Ranked variants of a minibinder against OV-16 antigen

Target, OV-16 antigen: MAFELLYWLIFISFSSISALEVQCDLDKFRSSNIVPKIIPTTPQSPLLIEFNRKSVTCGNEMTRTETKNPPTVMDFPAEKQKLYTMIMFDPDALTPQNPNLANFRHWLVENIPGNKVNDGDLVSFYTPPAPPDYSDPHRYIFLIYEQPEKLKDNFDGVKRTNFDVKKFVQDRGLKGPIAGNFFYLKH

Starting minibinder, 88 residues: MSPFEDYKYSEEDFKEMERYANSIDDPEFRELFLEVVKALKSGKLSKDKAADLLMAIMIVVDALLPSMTKEEKKAFIKAVREVVKKGR

Computed backbone of the complex, before any changes:
């Protein structure tokens, strides 16, 4: 009786520790200087992102080989009747020390129905991470915002440099970020 | 068989790349962008090389083109085309 209960308690504790190690630590948005400098608030929950079975875990390192294609999995706690905007950007273009092209917009999808990112309206095609080979690592940030209504695309999706993410969010009345994640990548 | 194959750009991705290119005012840079897209689509360029070239062209068109000399434009276009010619 007591030995079996102790065994169950040890097993439950071990399983809980393993689950915590898989999750994105959202406090990394602050320790990686994303919040409050780049965006004003921490995402409400992690954005699940996988590139061919490799997870993004809030500040892990990824490679150009791993990120040459769009994520194979993207998921977040969405309400089925709502529409969402997904933004991927790099605040470190052209280098972290002199980010004179920041933010560089790598991907933009609007009018996402619920959690179905691939069913949204593609505004900016996925441009893989390609930092200069002389640069220190860049941050690649993914954010999900809730839309107040369906967006009619009159945004200039052509210009990718000097993307003002705060103004973009404010101008559209976007709420959130409800989910987010990021990785570091060096050439 | 997702785990064993490289994920590929969709037809929608390539359509958006072409829409982007067609919005470039400078006809030489528009053509240059489309040449890189074609090379990516056919597999002549790896995704890594295509990403480098497309991003470089986007930066030039967005931020640098008004201040570039004719010689600088010509040199950039030549350099991109040499990478495309070599392939992968």
């Amino acid at each position: 009786m007591a030995f079996e209960l102790l065994y169950w308690l040890i097993f439950i504790s071990f399983s809980s520790i393993s689950a915590l190690e898989v999750q994105c630590d959202l406090d990394k948005f602050r320790s990686s200087n994303i919040v409050p400098k780049i965006i004003p608030t921490t995402p409400q929950s992690p954005l699940l992102i996988e590139f061919n079975r490799k997870s993004v875990t809030c500040g892990n390192e990824m490679t150009r080989t791993e990120t040459k294609n769009p994520p194979t999995v993207m998921d977040f706690p969405a309400e089925k009747q709502k529409l969402y905007t997904m933004i991927m950007f790099d605040p470190d273009a052209l280098t972290p020390q002199n980010p004179n092209l920041a933010n560089f917009r790598h991907w933009l999808v609007e009018n996402i129905p619920g959690n179905k990112v691939n069913d949204g309206d593609l505004v900016s095609f996925y441009t893989p991470p390609a930092p200069p080979d002389y640069s220190d690592p860049h941050r690649y940030i993914f954010l999900i915002y809730e839309q107040p209504e369906k967006l009619k695309d009159n945004f200039d999706g052509v210009k990718r440099t000097n993307f003002d993410v705060k103004k973009f969010v404010q101008d559209r009345g976007l709420k959130g970020p409800i989910a987010g994640n990021f990785f570091y990548l060096k050439h | 068989m997702s785990p064993f194959e490289d994920y590929k750009y969709s037809e929608e991705d390539f359509k958006e790349m072409e829409r982007y290119a067609n919005s470039i005012d400078d006809p030489e840079f528009r053509e240059l962008f489309l040449e890189v897209v074609k090379a990516l689509k056919s597999g002549k360029l790896s995704k890594d090389k295509a990403a480098d070239l497309l991003m470089a062209i986007m930066i030039v068109v967005d931020a640098l083109l008004p201040s570039m000399t004719k010689e600088e434009k010509k040199a950039f276009i030549k350099a991109v085309r040499e990478v495309v010619k070599k392939g992968r």

All structures and binding changes described here are computed predictions, and none has been measured at the bench.

1. The first candidate combines M55F, M58K and G87D, and computed binding goes down sharply. Both methionines sit on the binder's helix 3, where M55 rests against target F104, H106 and A130, and M58 against target F125, T127 and R160. Binder G87 is a loop residue with no steady contact. The candidate cannot be placed reliably on the target, so its contacts are unknown. A lysine between an aromatic ring and a positive arginine is a plausible problem, but the replacements cannot be separated here. The starting design remains the baseline.

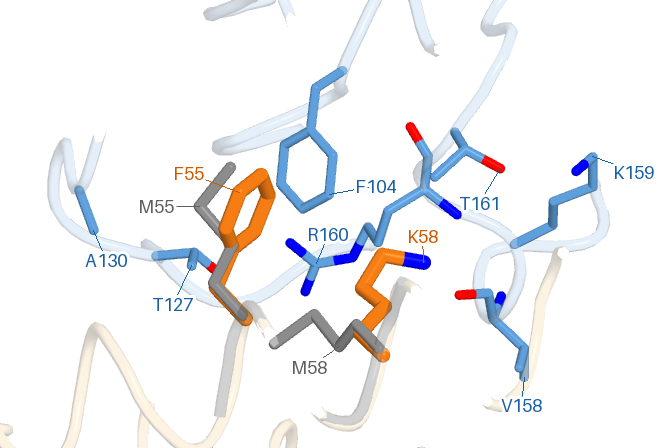
M55F and M58K, with the candidate laid onto the earlier pose, showing old side chains in gray, new ones in orange and target F104, T127, A130, V158, K159, R160 and T161 in blue. In every panel, a dashed line is a polar contact in that particular model; the discussion ignores those that don't recur across predictions.

2. With Y7R, computed binding goes down. Binder Y7, in the loop before helix 1, lies against target P70 and hydrogen bonds through its backbone to target N69. The arginine version has no dependable bound structure. Aromatic rings pair well with proline, and a flexible, charged chain may be a poor substitute. Y7 stays.

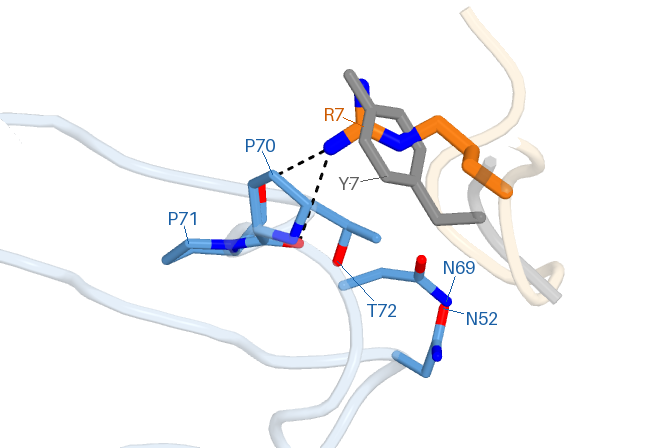
Y7R beside target N52, N69, P70, P71 and T72.

3. E12D leaves computed binding about where it was. On helix 1, the glutamate leans on target L122, while aspartate, one methylene shorter, hardly reaches it. That contact apparently contributes little, and the baseline keeps E12.

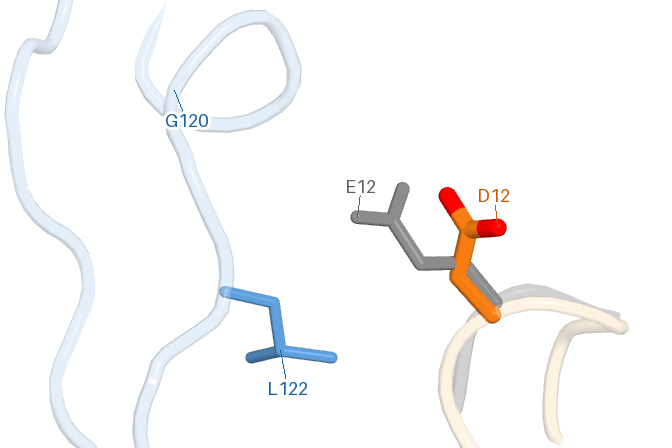
E12D with target G120 and L122.

4. Next is M58L, for which computed binding drops. The methionine on helix 3 fits against target F125, T127 and R160, whereas the leucine candidate finds no convincing placement. Since leucine is also hydrophobic, the site may depend on the reach and flexibility of an unbranched side chain. M58 is retained.

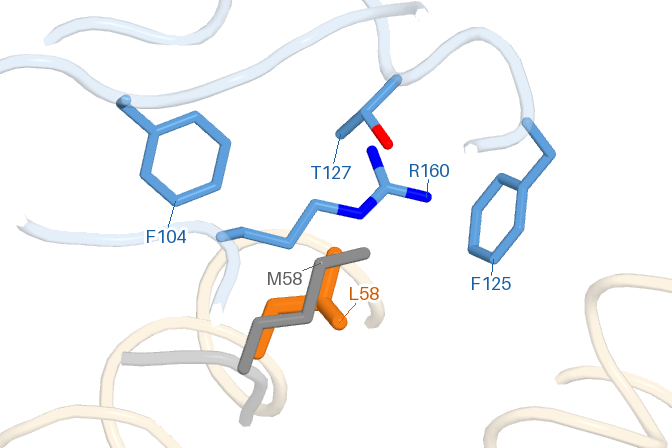
M58L among target F104, F125, T127 and R160.

5. With D13E, computed binding goes up. The aspartate on helix 1 only grazes target L122 and F125, but glutamate settles against L122. The charge is unchanged, so the likely benefit is an extra methylene reaching a nonpolar neighbour. The gain comes even though binder Y9 loses its hydrogen bond to the backbone of target Y126 and its contact with target P128. This candidate becomes the baseline.

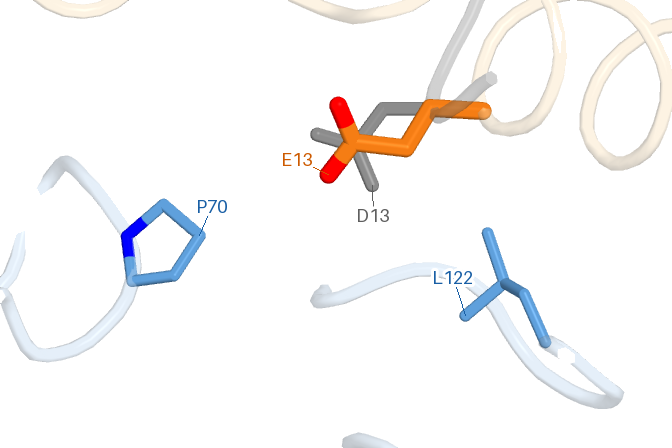
D13E near target P70 and L122.

6. D62E sends computed binding up by a large margin. The aspartate on helix 3 already touches target K159 and T161 and hydrogen bonds to the backbone of R160 and T161. Glutamate keeps all of this, adding contact with R160 and a further hydrogen bond to T161. Its length probably seats the carboxylate better in this positively charged target loop. Elsewhere, binder R19 gains a hydrogen bond to the backbone of target D156, while binder F33 leaves target F125 and binder M58 leaves target T127. E62 is carried forward.

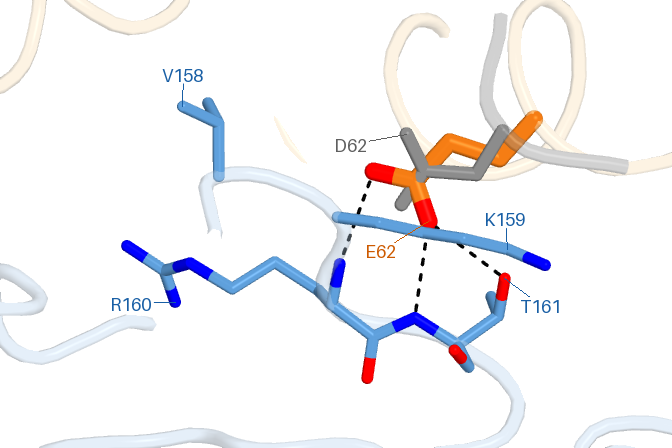
D62E alongside target V158, K159, R160 and T161.

7. F4Y makes no appreciable difference to computed binding. The phenylalanine, in the binder's N-terminal loop, has no consistent partner, while tyrosine lies against target N52 and N69. A new contact in a model need not bring a benefit, perhaps especially on a loop that can move freely. The baseline is unchanged.

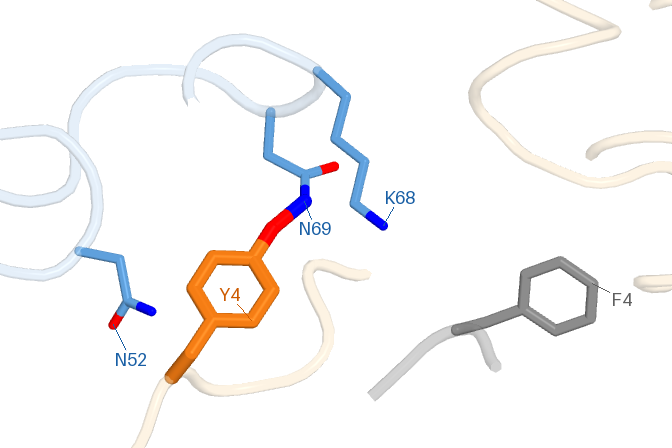
F4Y, with the old binder laid onto the new pose, near target N52, K68 and N69.

8. When K47P, D52Q and E62D are made together, computed binding falls steeply. All are on helix 3. Binder K47 hydrogen bonds to target N69, whereas proline makes no steady contact. Binder D52 forms a salt bridge with target R64, which neutral glutamine merely touches, although binder D48 takes up a bridge to that arginine. Shortening E62 gives up the R160 packing and the added T161 hydrogen bond, and binder A63 also loses target L101. Reversing the replacement from candidate 6 probably costs a good deal, but the shares of the other two are unknown. None is kept.

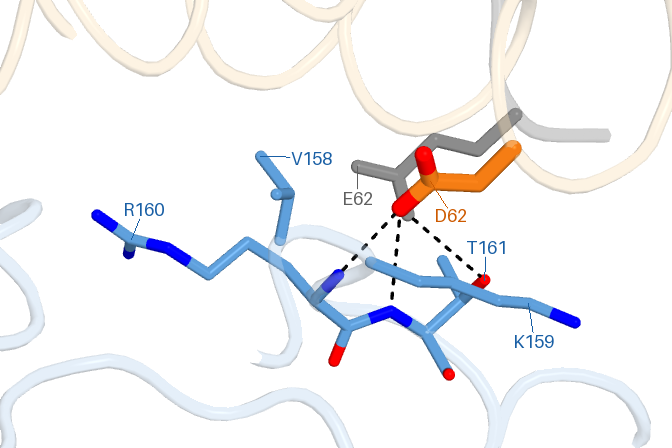
E62D next to target V158, K159, R160 and T161.

9. When F4Y, M55Y and E72Q are made together, computed binding rises steeply. Neither binder position 4 nor position 72, on helix 4, has a steady target contact before or after. On helix 3, M55 touches target F104, H106, T127 and A130; tyrosine keeps all but H106, and binder I59 now reaches F104 too. An aromatic ring may fill this patch better than methionine. Since F4Y alone changes little, M55Y is the likeliest contributor, though it is not separated from E72Q. All three enter the baseline.

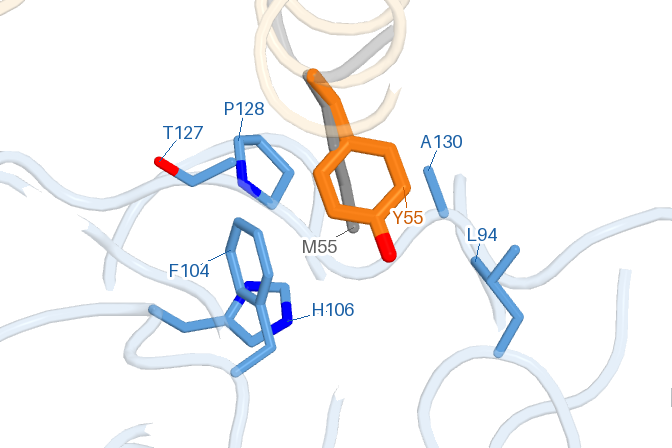
M55Y among target L94, F104, H106, T127, P128 and A130.

10. Y7D brings computed binding down. The loop tyrosine covers target N69 and P70, while aspartate only brushes K68 and N69. Binder K47 regains its hydrogen bond to target N69, without making up the loss. With both arginine and aspartate faring worse here, the missing ring against P70 is a better explanation than the sign of the charge. The baseline keeps Y7.

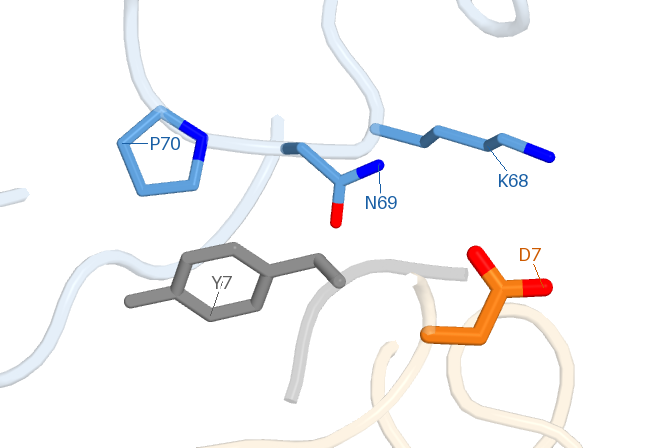
Y7D beside target K68, N69 and P70.

11. After Y55F, computed binding holds roughly steady. Phenylalanine meets the same target residues as tyrosine, F104, T127 and A130, and binder Y4 picks up contacts with target N52 and N69. The hydroxyl at position 55 therefore seems dispensable. This also points suspicion in candidate 1 toward M58K and away from M55F, although the surrounding sequence differs. Y55 stays.

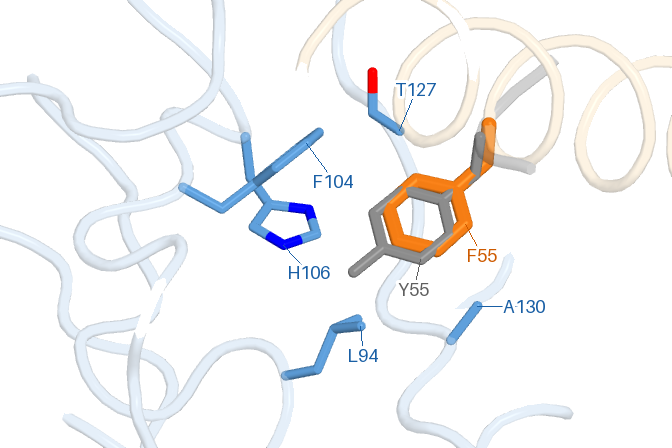
Y55F with target L94, F104, H106, T127 and A130.

12. For E16V, computed binding goes up. The glutamate on helix 1 lies along target V123, S124 and F125, while valine sits against L122 and F125. A compact nonpolar side chain plausibly suits that leucine and phenylalanine, and avoids the cost of shielding a carboxylate from water. Binder R19 loses its hydrogen bond to the backbone of target D156, and binder S23 its contact with target V158. V16 joins the baseline.

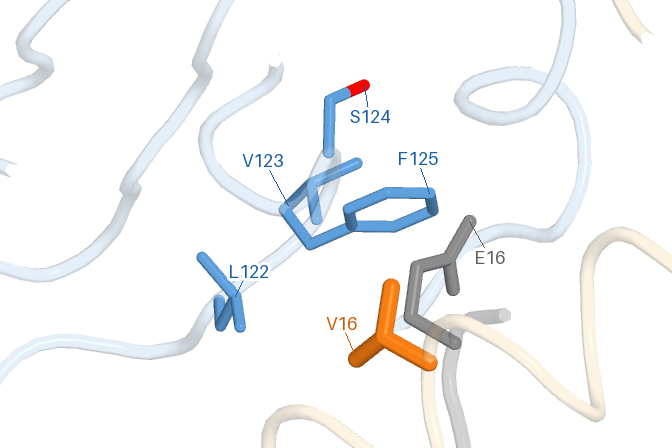
E16V facing target L122, V123, S124 and F125.

13. R19N has little effect on computed binding. The arginine on helix 1 rests on target F155, and the shorter asparagine only skims V158. Meanwhile, binder Y4 gains contact with target F51 and hydrogen bonds to the backbone of target K68 and N69. Either the F155 contact matters little or these gains offset its loss. R19 is retained.

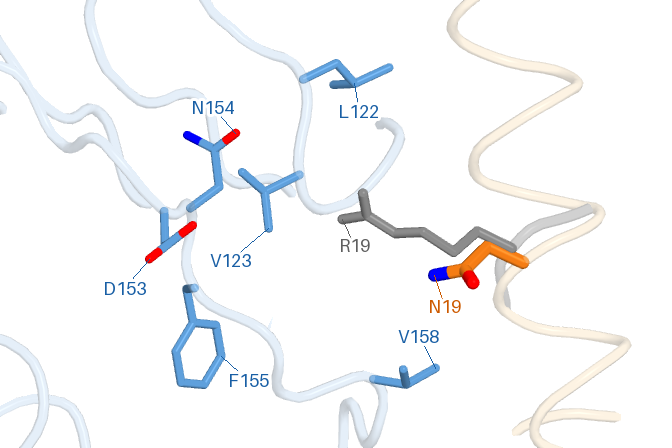
R19N near target L122, V123, D153, N154, F155 and V158.

14. With K47S, computed binding is essentially level. In the current baseline, this helix 3 lysine makes only glancing contact with target N69, and serine does the same. Binder Y4 gains a contact with target T65. There seems to be little at position 47 for a smaller polar residue to lose, and the replacement is not adopted.

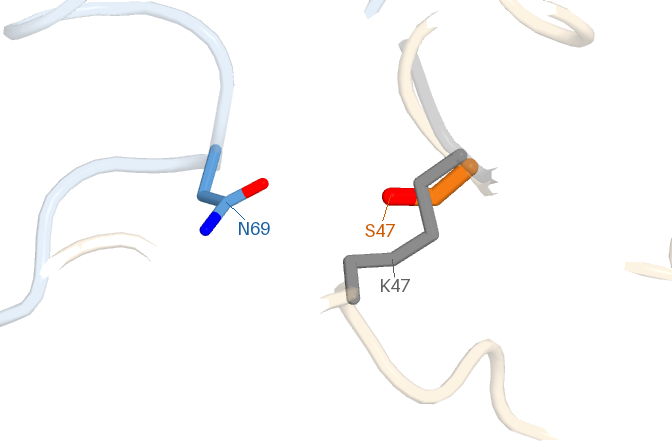
K47S beside target N69.

15. Y20E leaves computed binding much the same. The tyrosine on helix 1 lies against target V158, whereas glutamate touches target F125 and forms a salt bridge with R160. Binder Y4 also gains contacts with target N69 and T72. This looks like an even trade of nonpolar packing for a charge pair, whose attraction is partly offset by giving up water. The baseline keeps Y20.

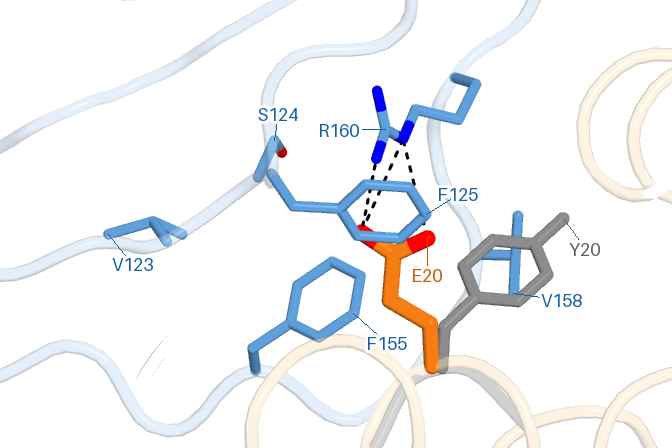
Y20E among target V123, S124, F125, F155, V158 and R160.

16. E12Y produces no clear shift in computed binding. Like glutamate, tyrosine at this helix 1 position rests on target L122 and hydrogen bonds to its backbone. Elsewhere, binder I59 loses touch with target F104. The ring appears to reproduce the existing interaction without improving it, so E12 stays.

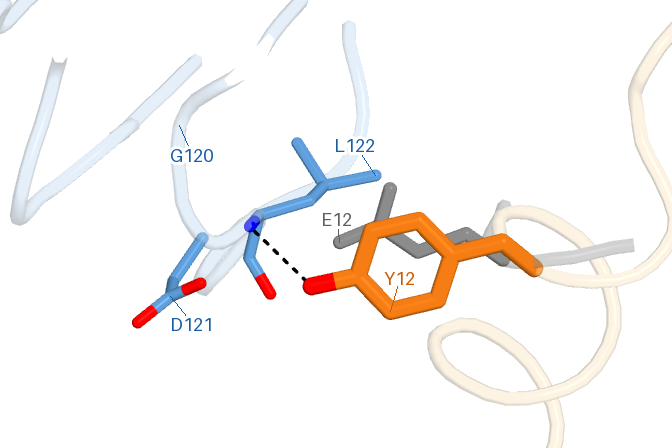
E12Y with target G120, D121 and L122.

17. With E62W, computed binding goes down a long way. Tryptophan lies against target V158, K159 and T161, but the glutamate's hydrogen bonds to R160 and T161 are gone, as is its negative charge. Binder Y4 gains a contact with target K68. Taken with the aspartate results, this suggests that the target loop favors a hydrogen bond acceptor of suitable reach, which bulk cannot replace. E62 remains.

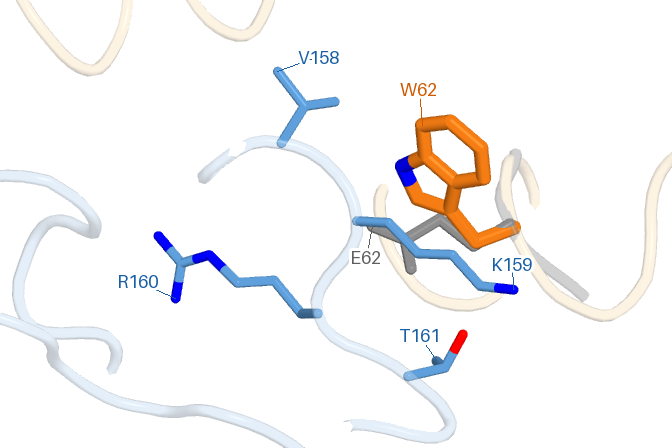
E62W alongside target V158, K159, R160 and T161.

18. E12W leaves computed binding about unchanged. Tryptophan loses the hydrogen bond to the backbone of target L122 and scarcely meets that residue, while binder Y4 gains contact with target F51 and hydrogen bonds to the backbone of target K68 and N69. Aspartate, tyrosine and tryptophan all fare much like glutamate, so position 12 appears tolerant. The baseline stands.

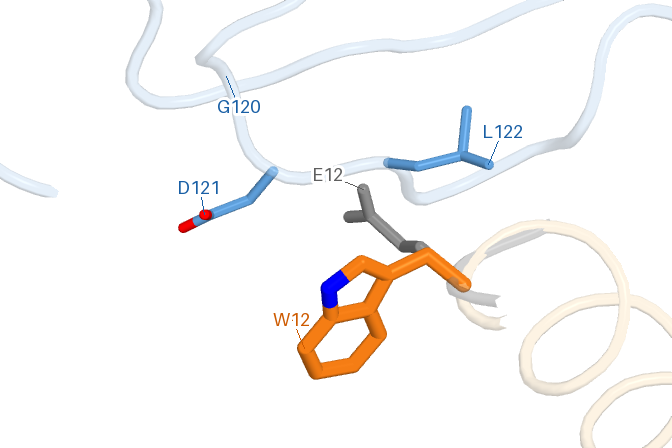
E12W near target G120, D121 and L122.

The best design overall is candidate 12, which carries F4Y, D13E, E16V, M55Y, D62E and E72Q. Its computed binding is far above that of the start, and its interface is predicted with confidence.

Final sequence: MSPYEDYKYSEEEFKVMERYANSIDDPEFRELFLEVVKALKSGKLSKDKAADLLYAIMIVVEALLPSMTKEQKKAFIKAVREVVKKGR

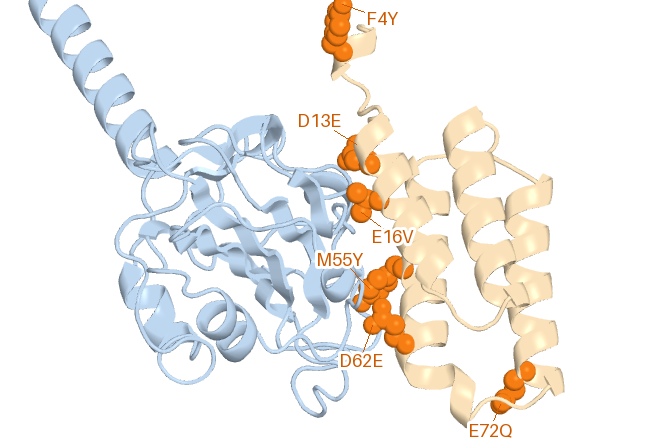
The whole final complex, with the target in pale blue, the binder in pale orange and the side chains that differ from the start as orange spheres.

The predictions favor a binder whose helix 3 carries the core of the interface. The clearest preference is for glutamate at position 62, hydrogen bonding to target R160 and T161. An aromatic ring at 55, either tyrosine or phenylalanine, suits target F104, T127 and A130, although its advantage over methionine is inferred from a combined replacement. Methionine is preferred to leucine at 58, against target F125 and R160. Around these, binder A51, I59 and A63 supply nonpolar contacts, and binder D48 and D52 form salt bridges with target K68 and R64 respectively, though none of these is tested alone.

On helix 1, the predictions favor side chains that meet the hydrophobic surface of target L122 and F125: glutamate over aspartate at 13 and valine over glutamate at 16, with binder M17 alongside. In the preceding loop, they favor tyrosine at 7 against target N69 and P70. Binder positions 4, 12, 19, 20 and 47 tolerate the single replacements tried, and the shifting contacts of Y4 bring no consistent gain.

For predicted binding, the things to avoid are a charged residue in place of Y7, leucine and probably lysine in place of M58, and either a shorter acid or a bulky aromatic in place of E62.